How does a small helical protein grip a surface that is part grease, part polar? The site here, on a putative restriction endonuclease domain-containing protein from Tautonia, mixes aromatic rings and small nonpolar side chains with hydroxyls and acidic groups. A binder has to cover the nonpolar parts without crowding them or stranding polar groups away from water.

Target sequence: MSTASPIAADLRPDDPEPFTEVVDGQLVELPPMGTESVWVVSRIQFRIAAFADEQTPGSVVSEMLFTLRKSPLLRRRPDVAFVSAGRWPLDRPIPRDNGWEVVPDLAVEVVSPTDPIEDVMDRVLDFLAAGSTRVWLVLPKPRQVYVYDSPTSIRVLGLDDELDAEPVLPGFRCPVASIFPPMAGPPA

Starting binder, 66 residues: LGEKVLKFIIDKTAYLIERFERAKSEEEAKQTVENLEVFLDVAGVGLDEVVDKMLERAGLPPRRRR

The binder meets the target mainly through two helices. Each design mutates the running best, which at first is this starting sequence. Every structure here is computed, as is every verdict on whether a mutation helps, hurts or preserves binding; nothing is measured.

## Design 1: Positions 24 and 43

What happens with K24→R/A43→F?

Prediction: Affinity decreases sharply. In the binder's loop, R24 keeps the lysine's salt bridge to target E29. On helix 2, the new phenylalanine touches target F46, as alanine did. But the binder shifts, and although its K12 gains a hydrogen bond to target S62, the start of helix 1 loses contacts with target A49, A52 and D53. The ring may be too bulky here.

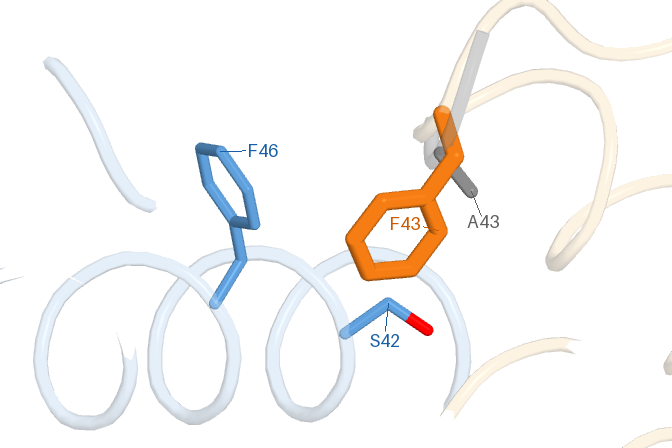
A43→F beside target S42 and F46, with the old side chain gray, the new one orange and target residues blue. These views use one predicted model apiece and draw its polar contacts as dashes; only those that persist from model to model count as bonds in the text.

## Design 2: Positions 18 and 42

How do two aromatics, E18→W/V42→Y, fare?

Prediction: Binding is greatly reduced, and no reliable bound arrangement emerges. Binder E18, on helix 1, had rested against target F19, while V42, on helix 2, sat among target W39, S42, R43 and F46. Tyrosine could overfill that spot, though the tryptophan may also be responsible.

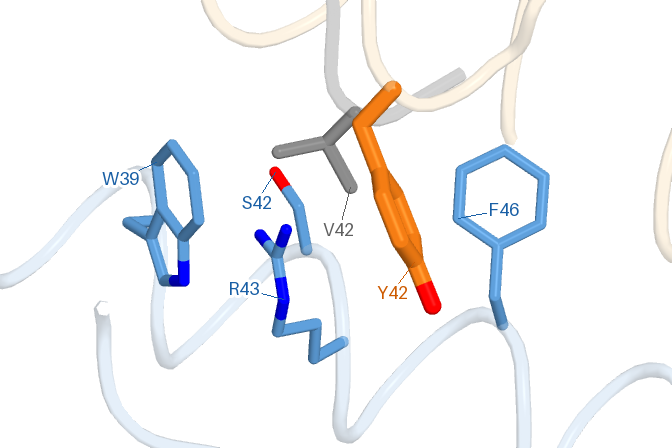
V42→Y with target W39, S42, R43 and F46.

## Design 3: Positions 8, 12 and 42

What about F8→M/K12→R/V42→F?

Prediction: A large decrease in affinity. On binder helix 1, F8 had covered target S42, Q45 and F46, whereas methionine reaches only Q45. Arginine preserves the salt bridge from position 12 to target E63. Binder F42 loses the valine's contact with target W39, a second hint that rings fit poorly there.

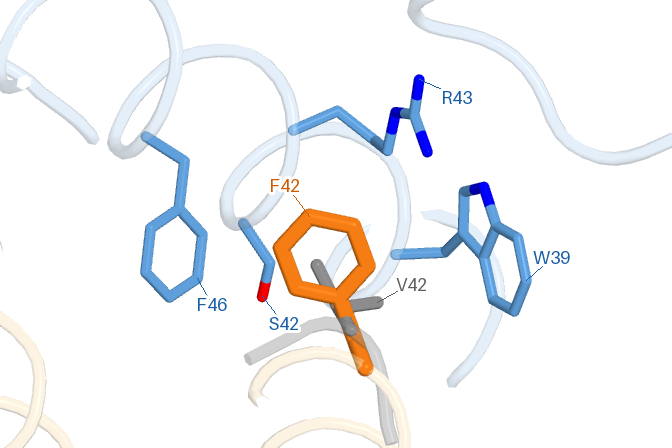
V42→F with target W39, S42, R43 and F46.

## Design 4: Positions 19 and 31

What does R19→G/Q31→N do?

Prediction: Affinity falls steeply, and the binder's placement becomes uncertain. Its R19 had lain against target F19 and P32 and hydrogen-bonded to the backbone of target L30. Glycine can supply none of these side-chain contacts and tends to destabilize helices. On helix 2, asparagine may be too short to reproduce the hydrogen bond from Q31 to target T35.

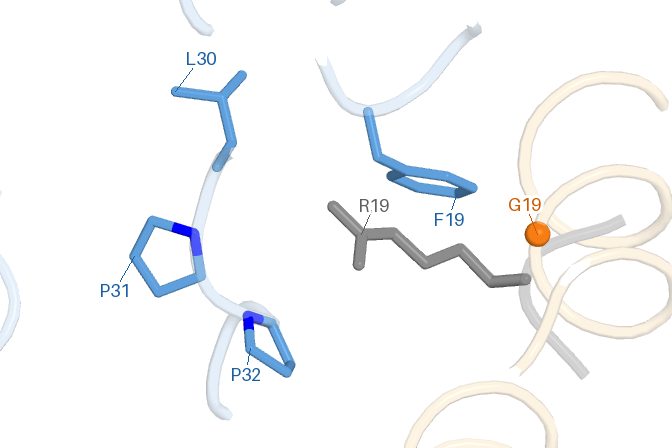
R19→G with target F19, L30, P31 and P32.

## Design 5: Positions 28 and 43

How does helix 2 respond to E28→I/A43→E?

Prediction: Binding is much reduced, with no dependable model of the complex. Binder E28 had touched target P32, and A43 had touched target F46. Putting a carboxylate against a nonpolar ring could cost it hydration, but the isoleucine's effect cannot be separated out.

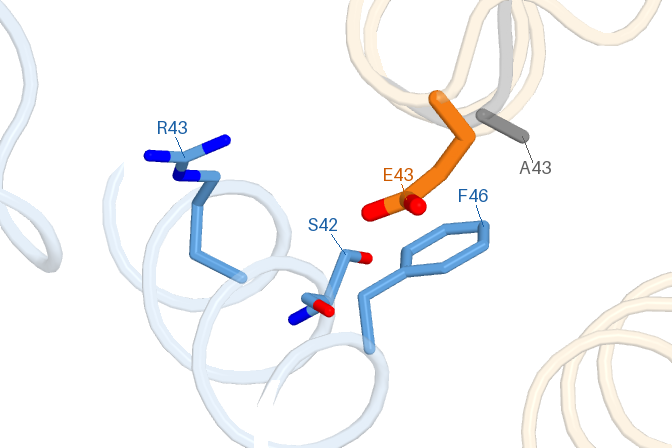
A43→E laid onto the earlier design's pose, with target S42, R43 and F46.

## Design 6: Positions 18 and 24

What follows from E18→D/K24→T?

Prediction: Affinity decreases. Binder D18 still touches target F19, as glutamate did. T24, short and uncharged, gives up the salt bridge to target E29 and finds no lasting replacement. That lost charge pair is the likelier explanation.

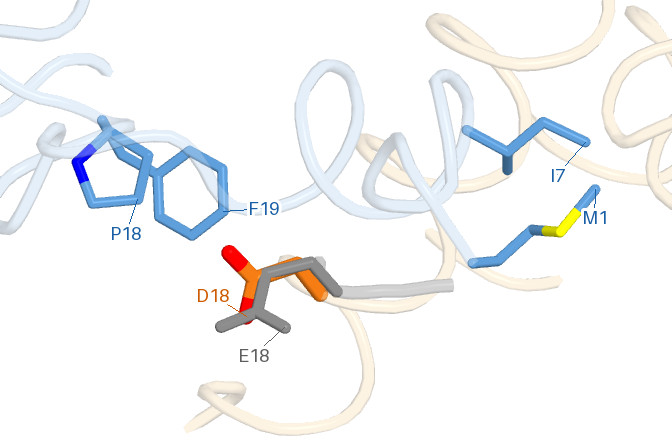
E18→D with target M1, I7, P18 and F19.

## Design 7: Positions 3 and 39

Where does E3→R/F39→T lead?

Prediction: To greatly reduced binding. Binder position 3 keeps its hydrogen bond to target D53, which uses the binder's backbone. On helix 2, T39 hydrogen-bonds to target S42 where phenylalanine had packed against it. Elsewhere, binder I9 and A43 lose target F46, and V5 loses its backbone bond to target D53. One polar contact seems a poor substitute for a ring that may support the surrounding packing.

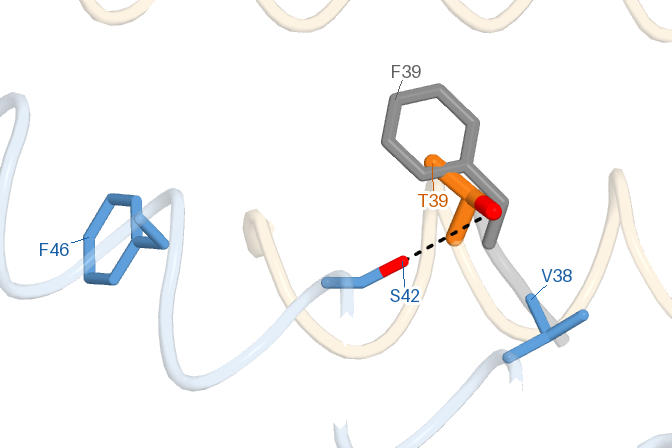
F39→T with target V38, S42 and F46.

## Design 8: Positions 18 and 28

What is the effect of E18→R/E28→L?

Prediction: Affinity drops substantially. Binder R18 only grazes target P18 and F19, where glutamate had rested on F19, and L28 keeps the contact with target P32. Neighboring contacts rearrange: binder F8 trades target S42 for S62, K4 loses target A49, and F39 gains target F46. These mixed changes do not explain so large a drop.

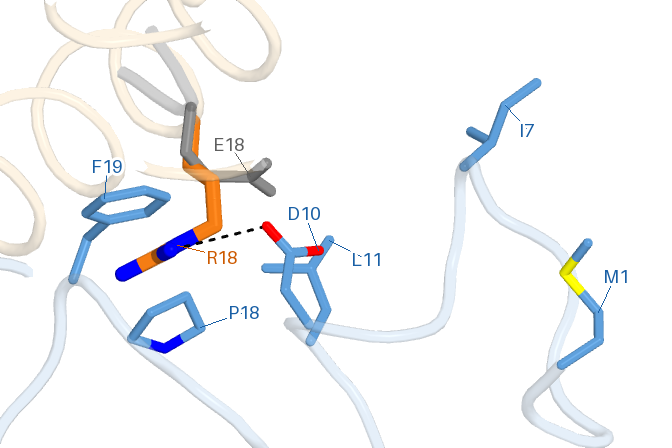
E18→R with target M1, I7, D10, L11, P18 and F19.

## Design 9: Positions 15 and 43

How does Y15→M/A43→F compare?

Prediction: Binding is strongly reduced, and the complex cannot be modelled with confidence. Binder Y15 had spanned target F19 and E63, and flexible methionine lacks its flat face. Phenylalanine again replaces the alanine beside target F46. Every enlargement of position 43 so far has fared badly, though always alongside another mutation.

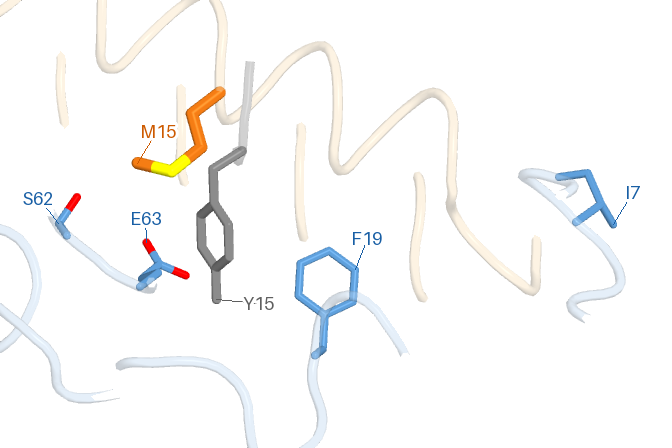
Y15→M with target I7, F19, S62 and E63.

## Design 10: Positions 18 and 42

What comes of E18→R/V42→I?

Prediction: Affinity increases, and this becomes the running best. Binder I42 sits against target W39, S42 and F46, though it drops the valine's contact with R43, and binder F39 now reaches target F46. R18 only brushes target D15, P18 and F19, making isoleucine the more plausible contributor. One extra carbon may fill space that a ring would crowd.

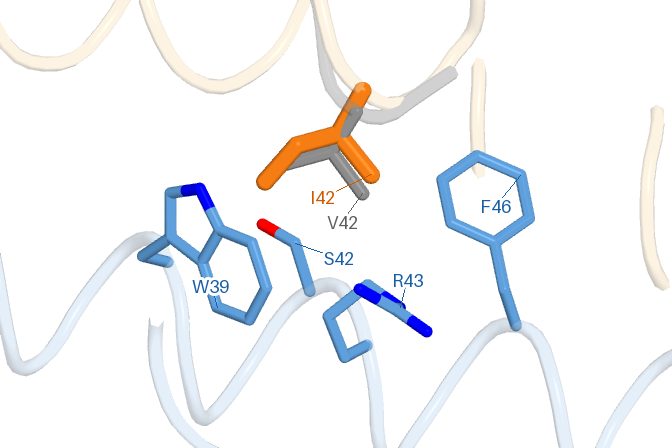
V42→I with target W39, S42, R43 and F46.

## Design 11: Positions 4 and 8

With R18 and I42 in place, what does K4→L/F8→Q do?

Prediction: Binding is improved, and both mutations carry forward. Binder L4 gives up the lysine's salt bridge to target D53 and its contact with V60, but keeps the backbone hydrogen bond and the packing against target A49, A52 and D53. Q8 leaves target S42, hydrogen-bonds to target Q45 and the V60 backbone, and touches F46, A49 and V60. Binder K12 also gains a hydrogen bond to target S62. Leucine may suit the alanine-rich surface, while glutamine satisfies nearby polar groups.

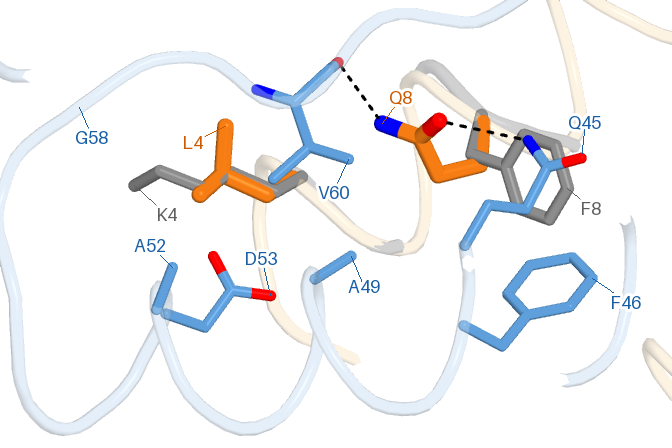
K4→L/F8→Q with target Q45, F46, A49, A52, D53 and V60.

## Design 12: Positions 2, 34 and 42

What happens with G2→A/E34→D/I42→V?

Prediction: Affinity decreases heavily. Binder A2 touches target D53 more fully than glycine did, yet binder residues 3 to 5 lose their backbone hydrogen bonds to it, perhaps displaced by the added methyl. On helix 2, shorter D34 loses the glutamate's hydrogen bond to target T35. V42 touches the same target residues as isoleucine, with less bulk. Any of the three could contribute.

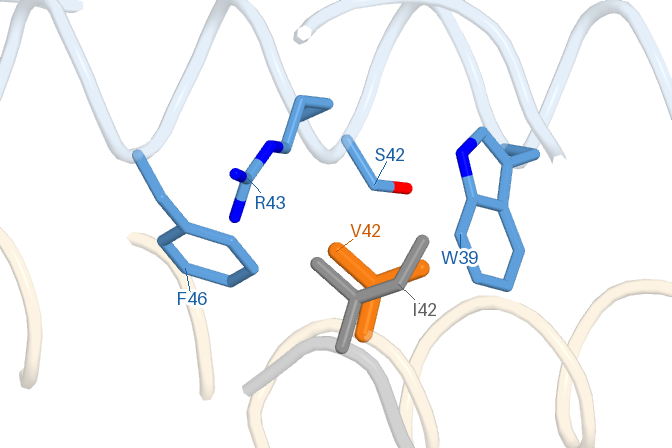
I42→V with target W39, S42, R43 and F46.

## Design 13: Positions 1, 8 and 12

How does L1→M/Q8→V/K12→F fare?

Prediction: Binding is improved, giving a new running best with all three mutations. Binder position 1 has no persistent contact before or after. V8 sheds the glutamine's hydrogen bonds but nestles against target Q45, F46 and V60. F12 exchanges the lysine's polar links to target S62 and E63 for packing against M33, V41 and S62. Binder E34 also lets go of target T35. Burying more nonpolar surface apparently outweighs the polar losses.

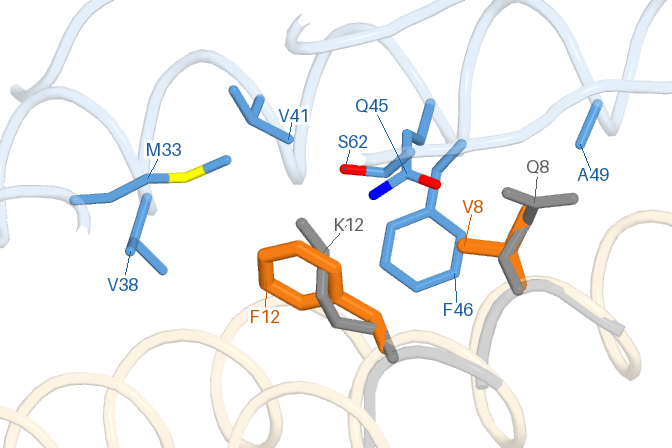
Q8→V/K12→F with target M33, V41, Q45, F46 and S62.

## Design 14: Positions 5, 9 and 43

What about V5→F/I9→N/A43→V?

Prediction: Affinity plunges, leaving no trustworthy binding geometry. All three original binder residues touched target F46, and V5 also met target A49, A50 and D53. Enlarging two and making the third polar probably disrupts the fit around that ring.

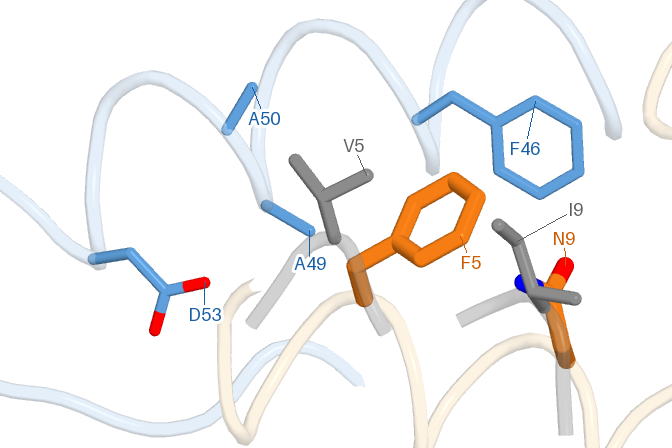
V5→F/I9→N with target F46, A49, A50 and D53.

## Design 15: Positions 18 and 46

What does R18→E/G46→S change?

Prediction: Binding is essentially unchanged, and the running best stays. Binder E18 touches target P18, as arginine did, and adds F19. Binder position 46, in a loop, makes no sustained contact as glycine or serine. The tolerated charge reversal supports the inference that I42 mattered more than R18 in design 10.

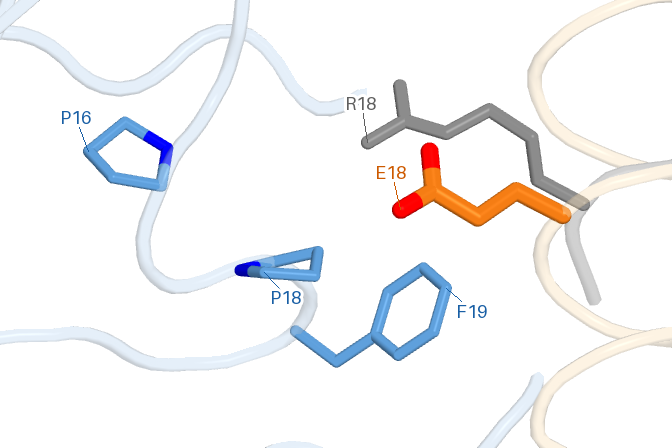
R18→E with target P16, P18 and F19.

## Design 16: Positions 12 and 18

What is the result of F12→M/R18→E?

Prediction: Affinity decreases. Binder E18 again touches target P18 and F19, and since it was tolerated in design 15, suspicion falls on methionine. M12 only skims the target M33, V41 and S62 surface that phenylalanine covered. New contacts from binder L4 to target G58 and Y15 to target M33 apparently do not compensate.

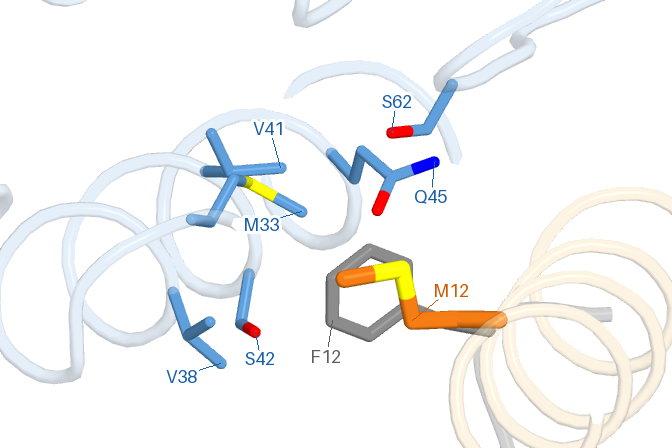
F12→M with target M33, V38, V41, S42, Q45 and S62.

## Design 17: Positions 8, 15 and 39

How does V8→A/Y15→F/F39→Y perform?

Prediction: Binding is reduced. Binder F15 keeps the tyrosine's contacts with target F19 and E63. Y39 retains target S42 and F46, adds V38 and Q45, and hydrogen-bonds to the latter. However, A8 loses target F46 and V60, and binder V5 also slips off target F46. Thinner packing around that ring may outweigh the new hydrogen bond.

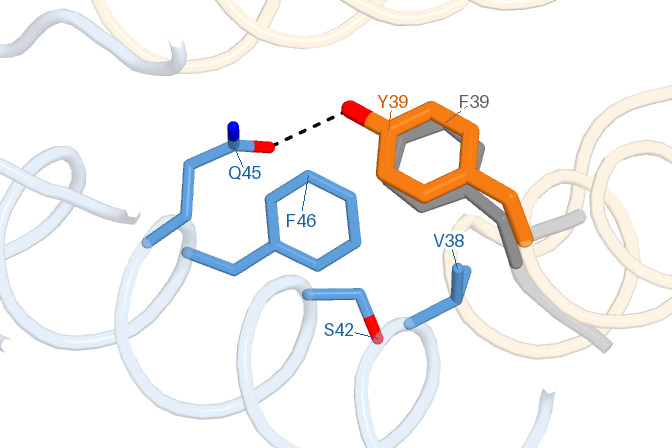
F39→Y with target V38, S42, Q45 and F46.

## What this target wants

The best design overall is design 13, carrying L1→M/K4→L/F8→V/K12→F/E18→R/V42→I relative to the start. Its predicted affinity is much higher, and its interface is modelled with confidence.

Final sequence: MGELVLKVIIDFTAYLIRRFERAKSEEEAKQTVENLEVFLDIAGVGLDEVVDKMLERAGLPPRRRR

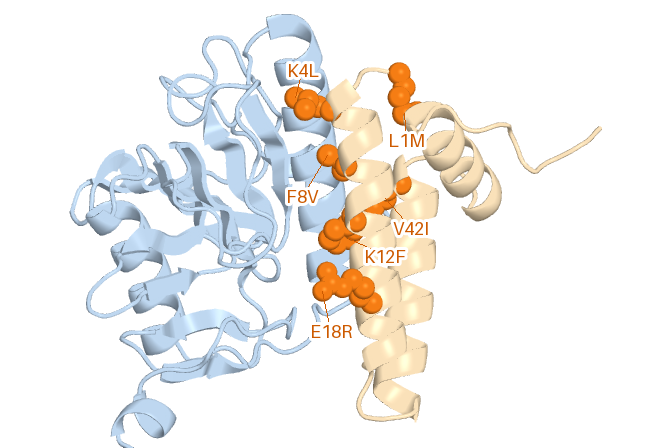
The whole final complex, with the target pale blue, the binder pale orange and side chains that differ from the start as orange spheres.

The predictions favor a closely fitted nonpolar collar around target F46, built from binder V5, V8, I9, F39, I42 and A43. Position 42 does best with a branched aliphatic side chain, 43 with a small one, and 39 with phenylalanine. Position 8 accepts glutamine as well as valine. Nearby, the models favor leucine at binder position 4, against target A49 and A52, and an aromatic at 12, against target M33 and V41.

Around that core, the better-ranked designs preserve the backbone hydrogen bonds from binder residues 3 to 5 to target D53, the Y15 and R19 contacts with target F19, and the K24 salt bridge to target E29. Binder Q31 and N35 hydrogen-bond to target T35, while position 18 appears to tolerate either charge.

The predictions argue against rings at binder position 42, larger residues at 43, and stripping away the side chains at 19, 24 or 39. Because these mutations came in combination, each preference is an inference, but together they suggest covering the target's nonpolar patches snugly while keeping the polar anchors at the edges.